The target is a transporter-associated domain-containing protein from an unclassified Chloroflexota bacterium, and the sequence here may be just one domain of it. The binder is a 126-residue nanobody, numbered sequentially rather than by an antibody scheme.

Target sequence: MQFDGQLRIEEVNEKLGIHLTESGDYETIAGFILYALHHIPKEGEQFRTDNVRITVTRMEGPKIEKVLITRL

Starting nanobody: EVQLVESGGGLVQPGGSLRLSCAASGRLSDKYFYAWFRQAPGQEREFVAGINGALNATLYADSVRGRFTNSRDNSKNTLYLQMNSLRAEDTAVYYCAAADLRGKDSSLDPDSYEYWGQGTLVTVSS

Computed backbone of the complex, before any changes:
Amino acid sequence: MQFDGQLRIEEVNEKLGIHLTESGDYETIAGFILYALHHIPKEGEQFRTDNVRITVTRMEGPKIEKVLITRL
Amino acid sequence: EVQLVESGGGLVQPGGSLRLSCAASGRLSDKYFYAWFRQAPGQEREFVAGINGALNATLYADSVRGRFTNSRDNSKNTLYLQMNSLRAEDTAVYYCAAADLRGKDSSLDPDSYEYWGQGTLVTVSS
Repeated sequence: MQFDGQLRIEEVNEKLGIHLTESGDYETIAGFILYALHHIPKEGEQFRTDNVRITVTRMEGPKIEKVLITRL
Repeated sequence: EVQLVESGGGLVQPGGSLRLSCAASGRLSDKYFYAWFRQAPGQEREFVAGINGALNATLYADSVRGRFTNSRDNSKNTLYLQMNSLRAEDTAVYYCAAADLRGKDSSLDPDSYEYWGQGTLVTVSS
């Protein structure tokens, strides 16, 4: 399922029925990804957490615009 | 201070497998980002795989994705890198490293890592 990078983590969790870690250190799925990777991703970069794979599908400069979340 | 000791390197044929271990002194802290780097002769250290301790997130360099799996076992204070389908170009000294990267975006840069193991040699050759 594809999401706007600015969508809040709580909303992503609700829409997918998943439990990505919520934290005061980030509010959006883009913020979660930057916190998880500790680098600005390239388009197409992916990682795994919990039972999902997250793929950054669109970048605008350093900004994460679109992401794909796939249940594993 | 965290001390890291790699083990499990050796000589293996192409297509083979090895599992590297990185034993940490004391507990594996969730505040650290843990990474495996490798360095072939005449090359710079290259990021291979990482684990964000706070999120249990795992990531891989494109060159090893699908072939390598990194993990940690907190009960043994040990990180693992399972390397499958090895190729000659995987020949390198493999290092584990750790750093507190909070507030930083430098996980791919070896100069950002505070703690390093001594390295373990992996040779993939016929």

The site on the target spans a helix (F32, Y35, A36, L37), a strand (Q46 to T49) and nearby loops (T21, S23, D25, Y26, H38, H39, D50). The nanobody starts with its CDR2 loop against the helix and strand, and CDR3 around the two histidines. Every structure and outcome here comes from computation, with nothing measured in a lab.

Each round makes replacements in the running best, initially the starting nanobody, and they carry forward only if the variant comes out ahead.

How does N52->K/L101->F/S107->A alter the interaction with the target?

Result: The predicted interaction is diminished, and no reliable pose emerges. In the starting binder, N52 in CDR2 hydrogen-bonds to the backbone of target Y35 and A36. In CDR3, L101 rests on target H38, while S107 hydrogen-bonds to target L37, H38 and H39. Lysine is much longer than asparagine and alanine lacks serine's hydroxyl, so disrupted polar contacts are a plausible cause.

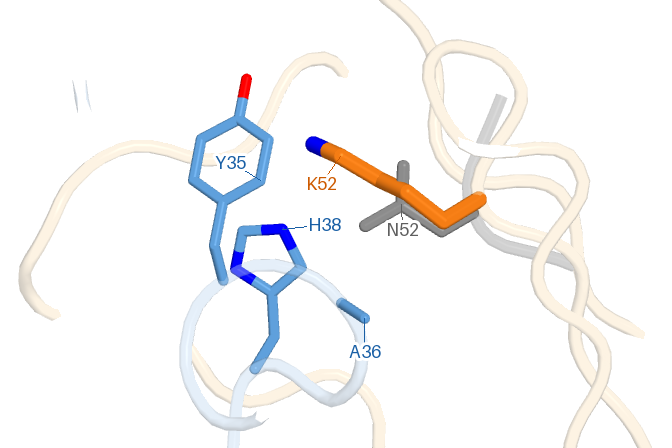
N52->K beside target Y35, A36 and H38, with the old side chain gray, the new one orange and target residues blue, as in all the close-ups. These views use one predicted model apiece and draw its polar contacts as dashes; the description keeps to bonds found in a majority of the models.

Does K104->L/D105->K damage binding?

Result: It doesn't; predicted binding improves greatly, and this becomes the running best. In CDR3, K104's backbone hydrogen bond to target H38 gives way to leucine packing against that histidine. Position 105 only grazes the target either way. Binder F33, S106 and S107 each lose some contact with H38, so the gain may come from better nonpolar cover for its ring, though the charge reversal at 105 could also contribute.

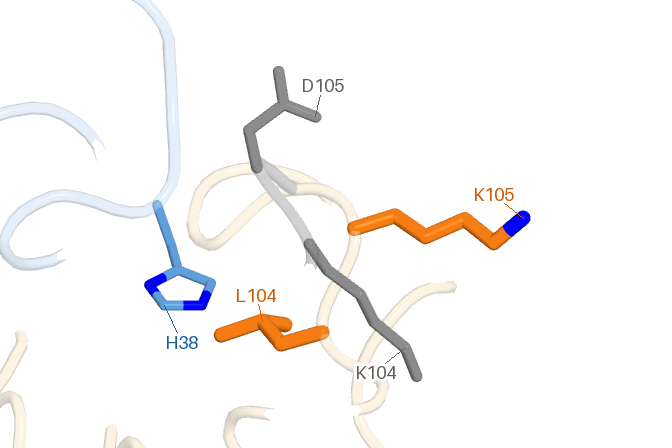
K104->L/D105->K near target H38, with the old binder laid onto the new pose.

Does F33->G/L108->N weaken the interaction?

Result: Yes, the modelled interaction is far weaker, with no dependable pose. F33 in CDR1 now only brushes target A36 and L37, while L108 in CDR3 packs against target H39. Both replacements remove hydrophobic bulk, which may cost support for the binder's loops as well as direct contact.

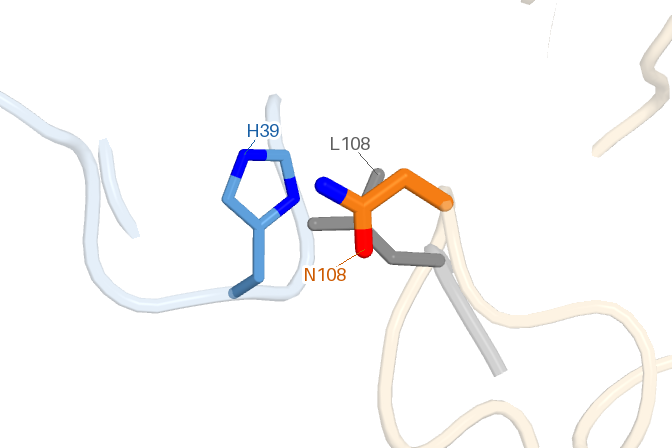
L108->N next to target H39.

How does L59->N/L108->P stack up against the running best?

Result: It falls behind in predicted binding. N59 in CDR2 still meets target L37 and P108 still meets target H39, but the binder's framework R65 loses touch with target Q46. A polar amide is probably a poorer partner for leucine, and proline may constrain CDR3.

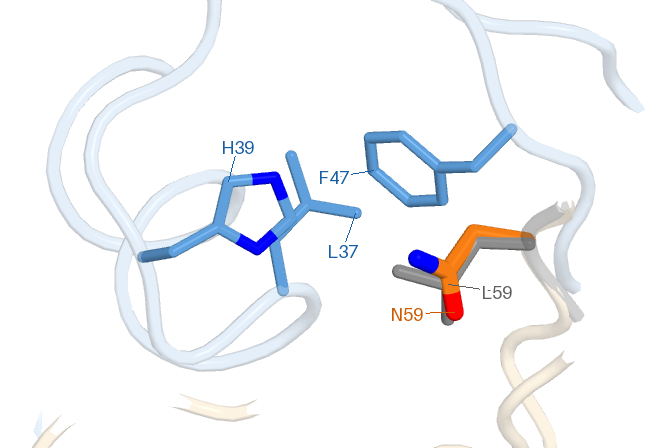
L59->N among target L37, H39 and F47.

How does binding shift, if at all, with A57->T/L101->H?

Result: The prediction shifts sharply downward. A57 in CDR2 sits against target F47; threonine keeps that contact, reaches target A36 and hydrogen-bonds to target T49. H101 still packs on target H38, with a hydrogen bond replacing leucine's backbone one, and binder R65 leaves target Q46. The added contacts don't explain the drop, though crowding at 57 might.

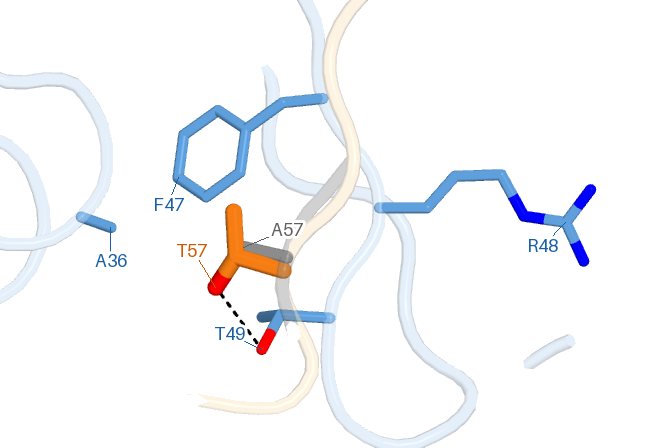
A57->T with target A36, F47, R48 and T49.

What does L55->V/S106->N/L108->V do to the interaction?

Result: It leaves the predicted interaction about the same, so the running best stays. Like leucine, V55 in CDR2 nestles among target T21, F32, Y35 and A36 and makes a backbone hydrogen bond to target T49. V108 still meets target H39, position 106 stays peripheral, and binder A54 settles against target Y35. Smaller hydrophobic side chains seem acceptable at 55 and 108.

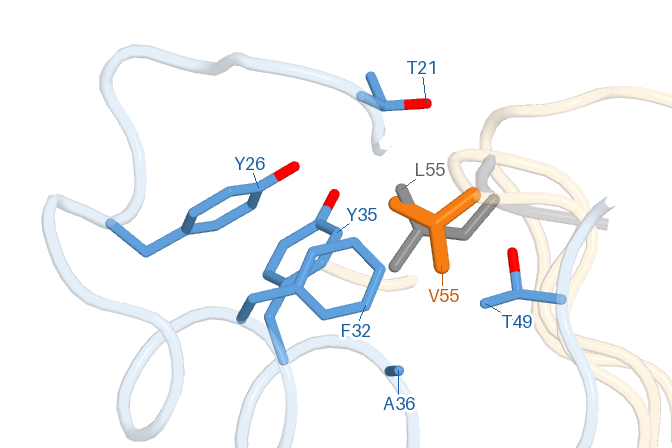
L55->V amid target T21, Y26, F32, Y35, A36 and T49.

Is binding harmed by T58->I/S106->N/D111->N?

Result: It isn't; computed binding improves, and all three replacements carry forward. Position 58 in CDR2 keeps its backbone-to-backbone hydrogen bond with target R48. In CDR3, 106 still skims target H38 and H39, and 111 has no lasting contact. The contacts don't account for the gain, which comes even as binder R65 loses target Q46.

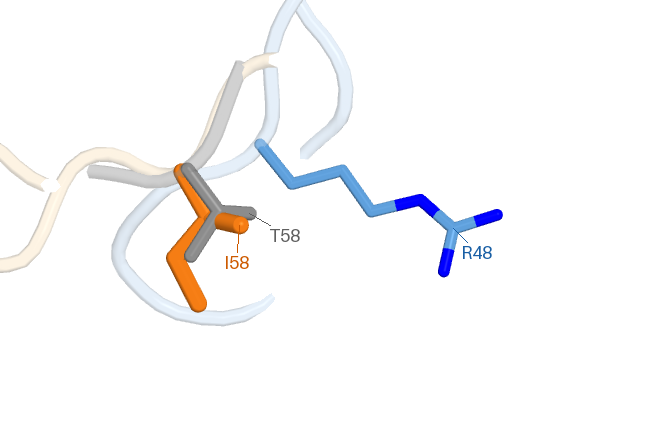
T58->I alongside target R48.

Does I58->K/L104->I loosen the interaction?

Result: Yes, it is predicted to weaken. K58 retains the backbone bond with target R48, and I104 still lies against target H38. With the contacts unchanged, the cause is uncertain. Lysine may bring unwelcome positive charge near the arginine, or isoleucine's branching close to the backbone may fit less well than leucine's shape.

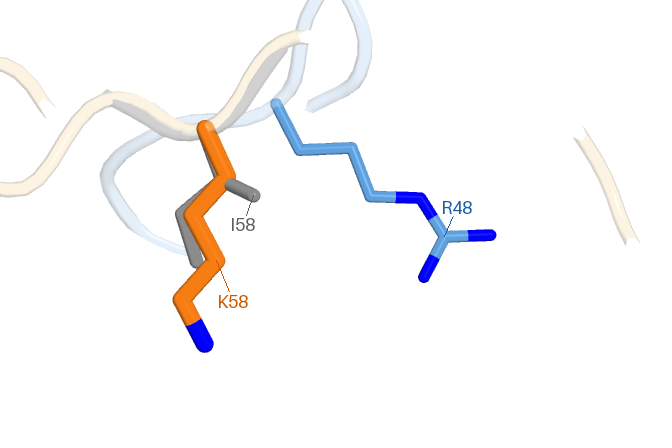
I58->K alongside target R48.

How does F33->D/L55->V/L104->I compare with the running best?

Result: It lands far behind in modelled binding. V55 and I104 keep their predecessors' contacts, while D33 grazes target H38 instead of A36 and L37. Binder A54 gains packing on target Y35, and S107 loses its packing on target H38. Since V55 was tolerated earlier and I104 accompanied a smaller loss, swapping an aromatic ring for a charge at 33 is the leading suspect.

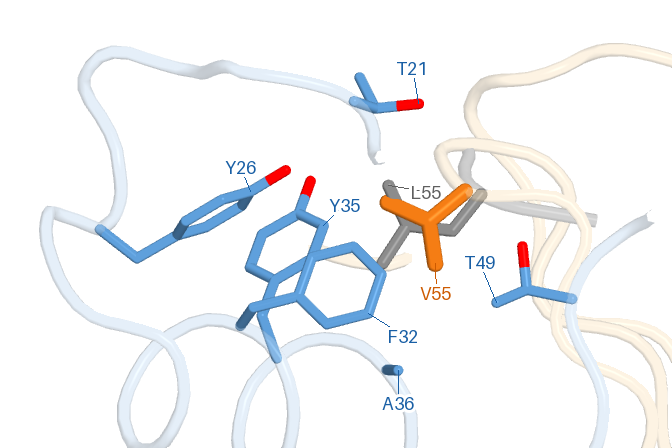
L55->V surrounded by target T21, Y26, F32, Y35, A36 and T49.

Which way does binding move, if at all, with F33->Y/N106->S?

Result: It moves downward in the prediction. Y33 brushes target A36 and L37 just as phenylalanine does, and the return to serine leaves 106 on the fringe of target H38 and H39. The contacts offer no explanation, and either the added hydroxyl at 33 or the lost amide at 106 could matter.

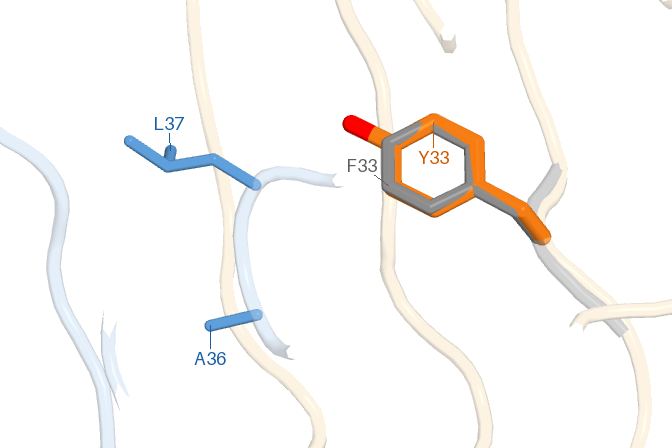
F33->Y near target A36 and L37.

How does N52->M/L104->R change the interaction?

Result: The computed interaction is greatly diminished. M52 packs against target Y35 and A36 but lacks asparagine's hydrogen bonds to their backbone. R104 makes no persistent contact, whereas leucine covers target H38. One position loses polar bonding and the other nonpolar packing, and both losses plausibly count.

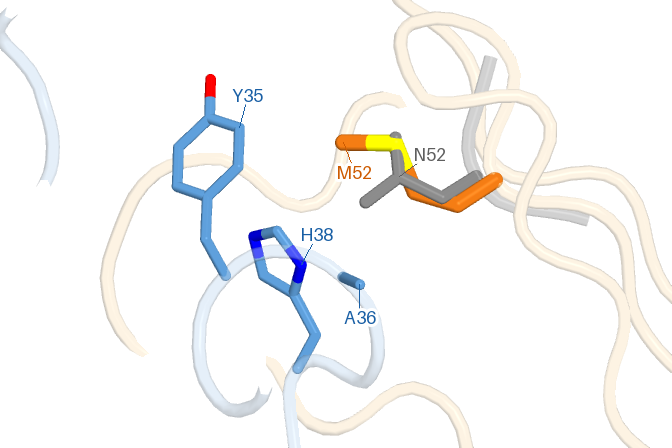
N52->M beside target Y35, A36 and H38.

Does F33->I/A57->Y/L104->Y hurt binding?

Result: It does; predicted binding suffers badly, and no trustworthy pose is found. Tyrosine needs much more room than A57 occupies against target F47, and it is also bulkier than L104 on target H38. Crowding is a reasonable guess, though losing the ring at 33 may add to it.

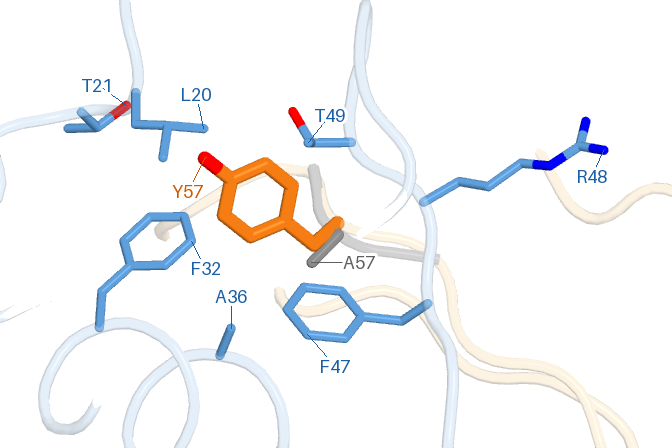
A57->Y among target L20, T21, F32, A36, F47, R48 and T49.

Is the interaction weaker with A57->V/S107->Y?

Result: Yes, it is predicted to be much weaker, and the pose is unresolved. In the running best, S107 hydrogen-bonds to the backbone of target L37 and H38 and also to H39. Tyrosine has a hydroxyl too, but holds it much farther out. Valine meanwhile adds bulk beside target F47, so either replacement could spoil a close fit.

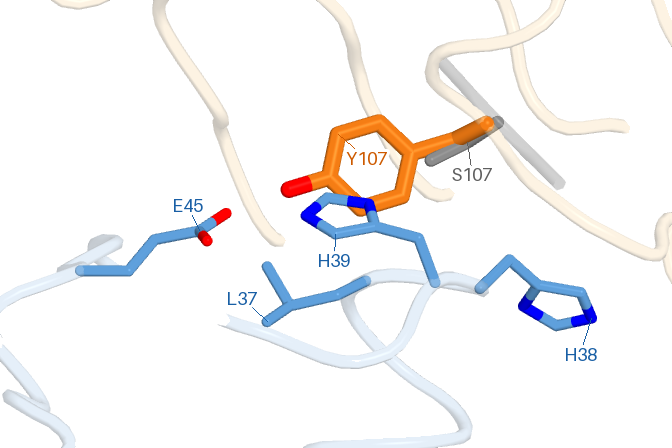
S107->Y near target L37, H38, H39 and E45, with the variant laid onto the earlier design's pose.

Where does S107->Y/L108->A stand against the running best?

Result: It stands far behind in predicted binding, again without a credible pose. Alanine removes most of the side chain that meets target H39. A57 is intact this time, so the repeated drop casts suspicion on tyrosine at 107, without isolating it.

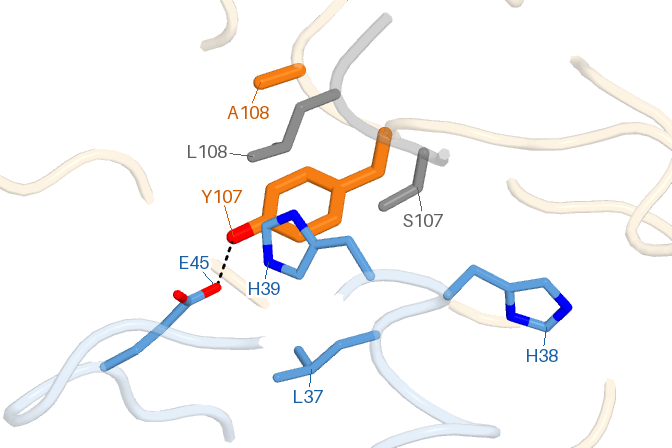
S107->Y/L108->A with target L37, H38, H39 and E45.

Does binding shift with G53->A/A54->K?

Result: It shifts upward in the model, giving a new running best. A54 in CDR2 only skims target Y35, but lysine packs against that ring and forms a salt bridge with target D25. A long nonpolar stem with a positive tip suits this pair of neighbors. Position 53 has no lasting contact before or after, though alanine could help by stiffening the loop.

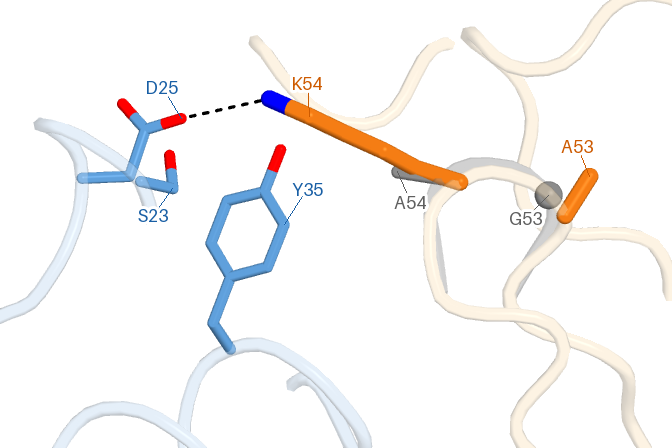
A54->K and G53->A near target S23, D25 and Y35.

What effect does F33->L/N106->R have on the interaction?

Result: The predicted interaction is sharply diminished. L33 grazes only target A36, and R106 only target H38. Binder L55 gains target Y26, and binder N56 gains hydrogen bonds to target T49 and D50, so the contacts explain little. Every variant that changes F33 has lost ground, hinting at a role in shaping the binder itself.

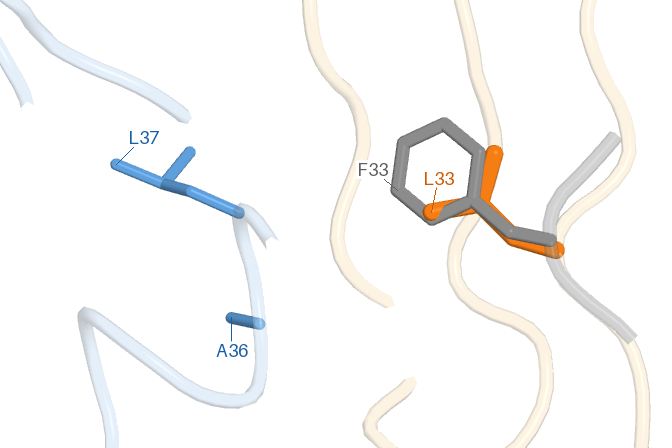
F33->L near target A36 and L37.

Does binding suffer with L55->S/L104->P/S107->R?

Result: It does; modelled binding drops steeply, and no convincing pose remains. Serine offers little to the largely hydrophobic patch of target T21, F32, Y35 and A36. Proline restricts the backbone near target H38, and arginine is far larger than the serine beside target H39. Any of these could be responsible.

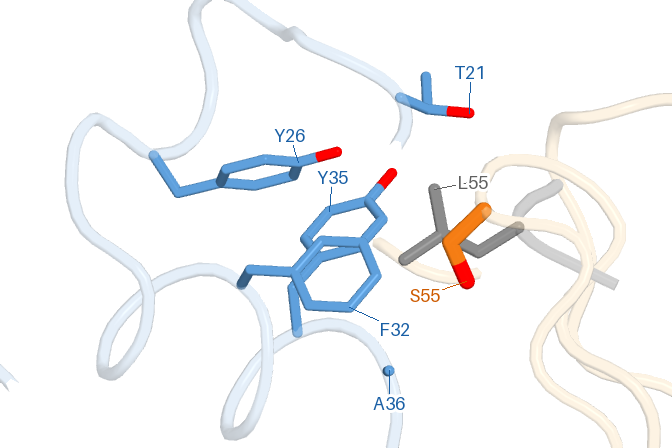
L55->S amid target T21, Y26, F32, Y35 and A36.

Does A57->L/K105->R/S107->R weaken the interaction?

Result: Yes, the predicted weakening is large. L57 touches target A36 as well as F47, and R105 stays marginal. R107 keeps hydrogen bonds to the backbone of target L37 and H38, but loses the H39 bond and the H38 packing.

Elsewhere, binder L101 gains packing on target Y35 and L104 a backbone bond to target H38. CDR2, however, loses N52's packing on target A36, K54's salt bridge to target D25 and L55's bond to target T49. The larger side chains may be nudging the binder out of position.

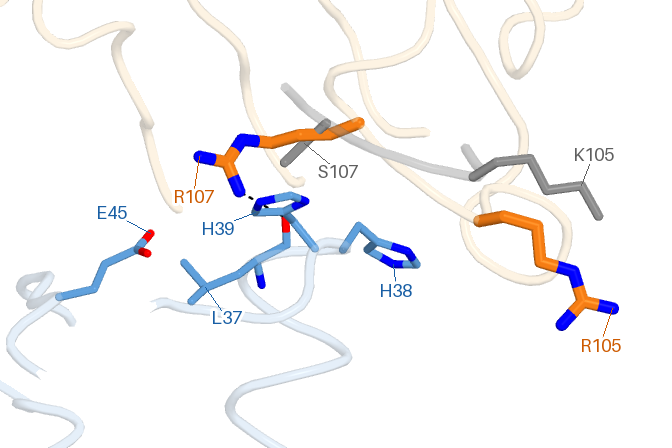
S107->R and K105->R near target L37, H38, H39 and E45.

How does N56->D/L104->I/L108->F measure up to the running best?

Result: It trails in computed binding. I104 and F108 still pack against target H38 and H39, respectively. N56 in CDR2 skims target R48, T49 and D50, while aspartate skims only R48 and T49. Repulsion from D50 is possible, as is a poorer fit in CDR3, but the contacts don't settle it.

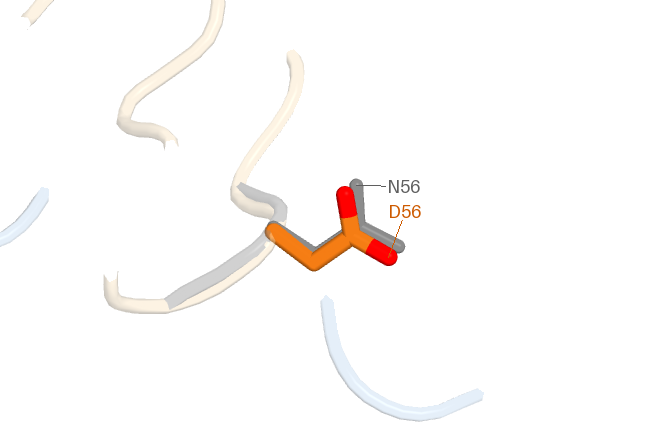
N56->D, with no target residue close enough to be drawn.

The best design overall carries G53->A/A54->K/T58->I/K104->L/D105->K/S106->N/D111->N. Its predicted binding is far better than the starting nanobody's, and its interface is modelled with confidence, with binder R65 again resting on target Q46.

Final nanobody: EVQLVESGGGLVQPGGSLRLSCAASGRLSDKYFYAWFRQAPGQEREFVAGINAKLNAILYADSVRGRFTNSRDNSKNTLYLQMNSLRAEDTAVYYCAAADLRGLKNSLDPNSYEYWGQGTLVTVSS

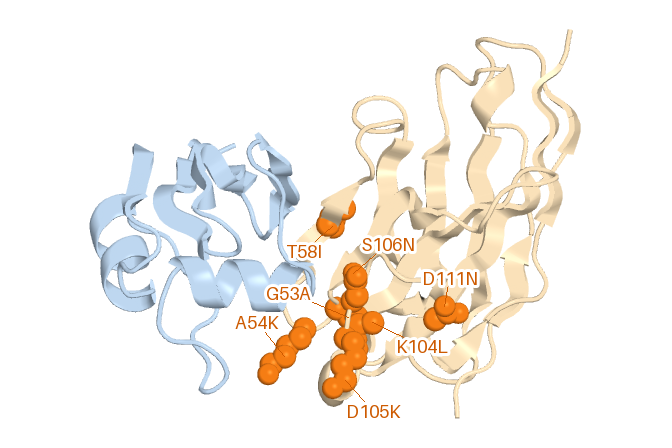
The whole final complex, with the target pale blue, the binder pale orange and side chains that differ from the start as orange spheres.

So what does this target want? Replacements always came in groups, so the lessons for single positions are inferences. In CDR2, the predictions favor asparagine at 52 to bond with the backbone of target Y35 and A36, and lysine at 54 to reach target D25 and Y35. They favor leucine or valine at 55 for the patch around target F32, small alanine at 57 against target F47, and leucine at 59 against target L37. Position 58 pairs with target R48 through its backbone, and the best design has isoleucine there.

In CDR3, the predictions favor leucines at 101 and 104 on target H38, serine at 107 to hydrogen-bond along target L37 to H39, and leucine or valine at 108 on target H39. They also favor keeping the binder's F33, despite its slight contact. They disfavor extra bulk at 57 or 107, long side chains at 52, and trading the hydrophobic contact residues for polar ones or proline.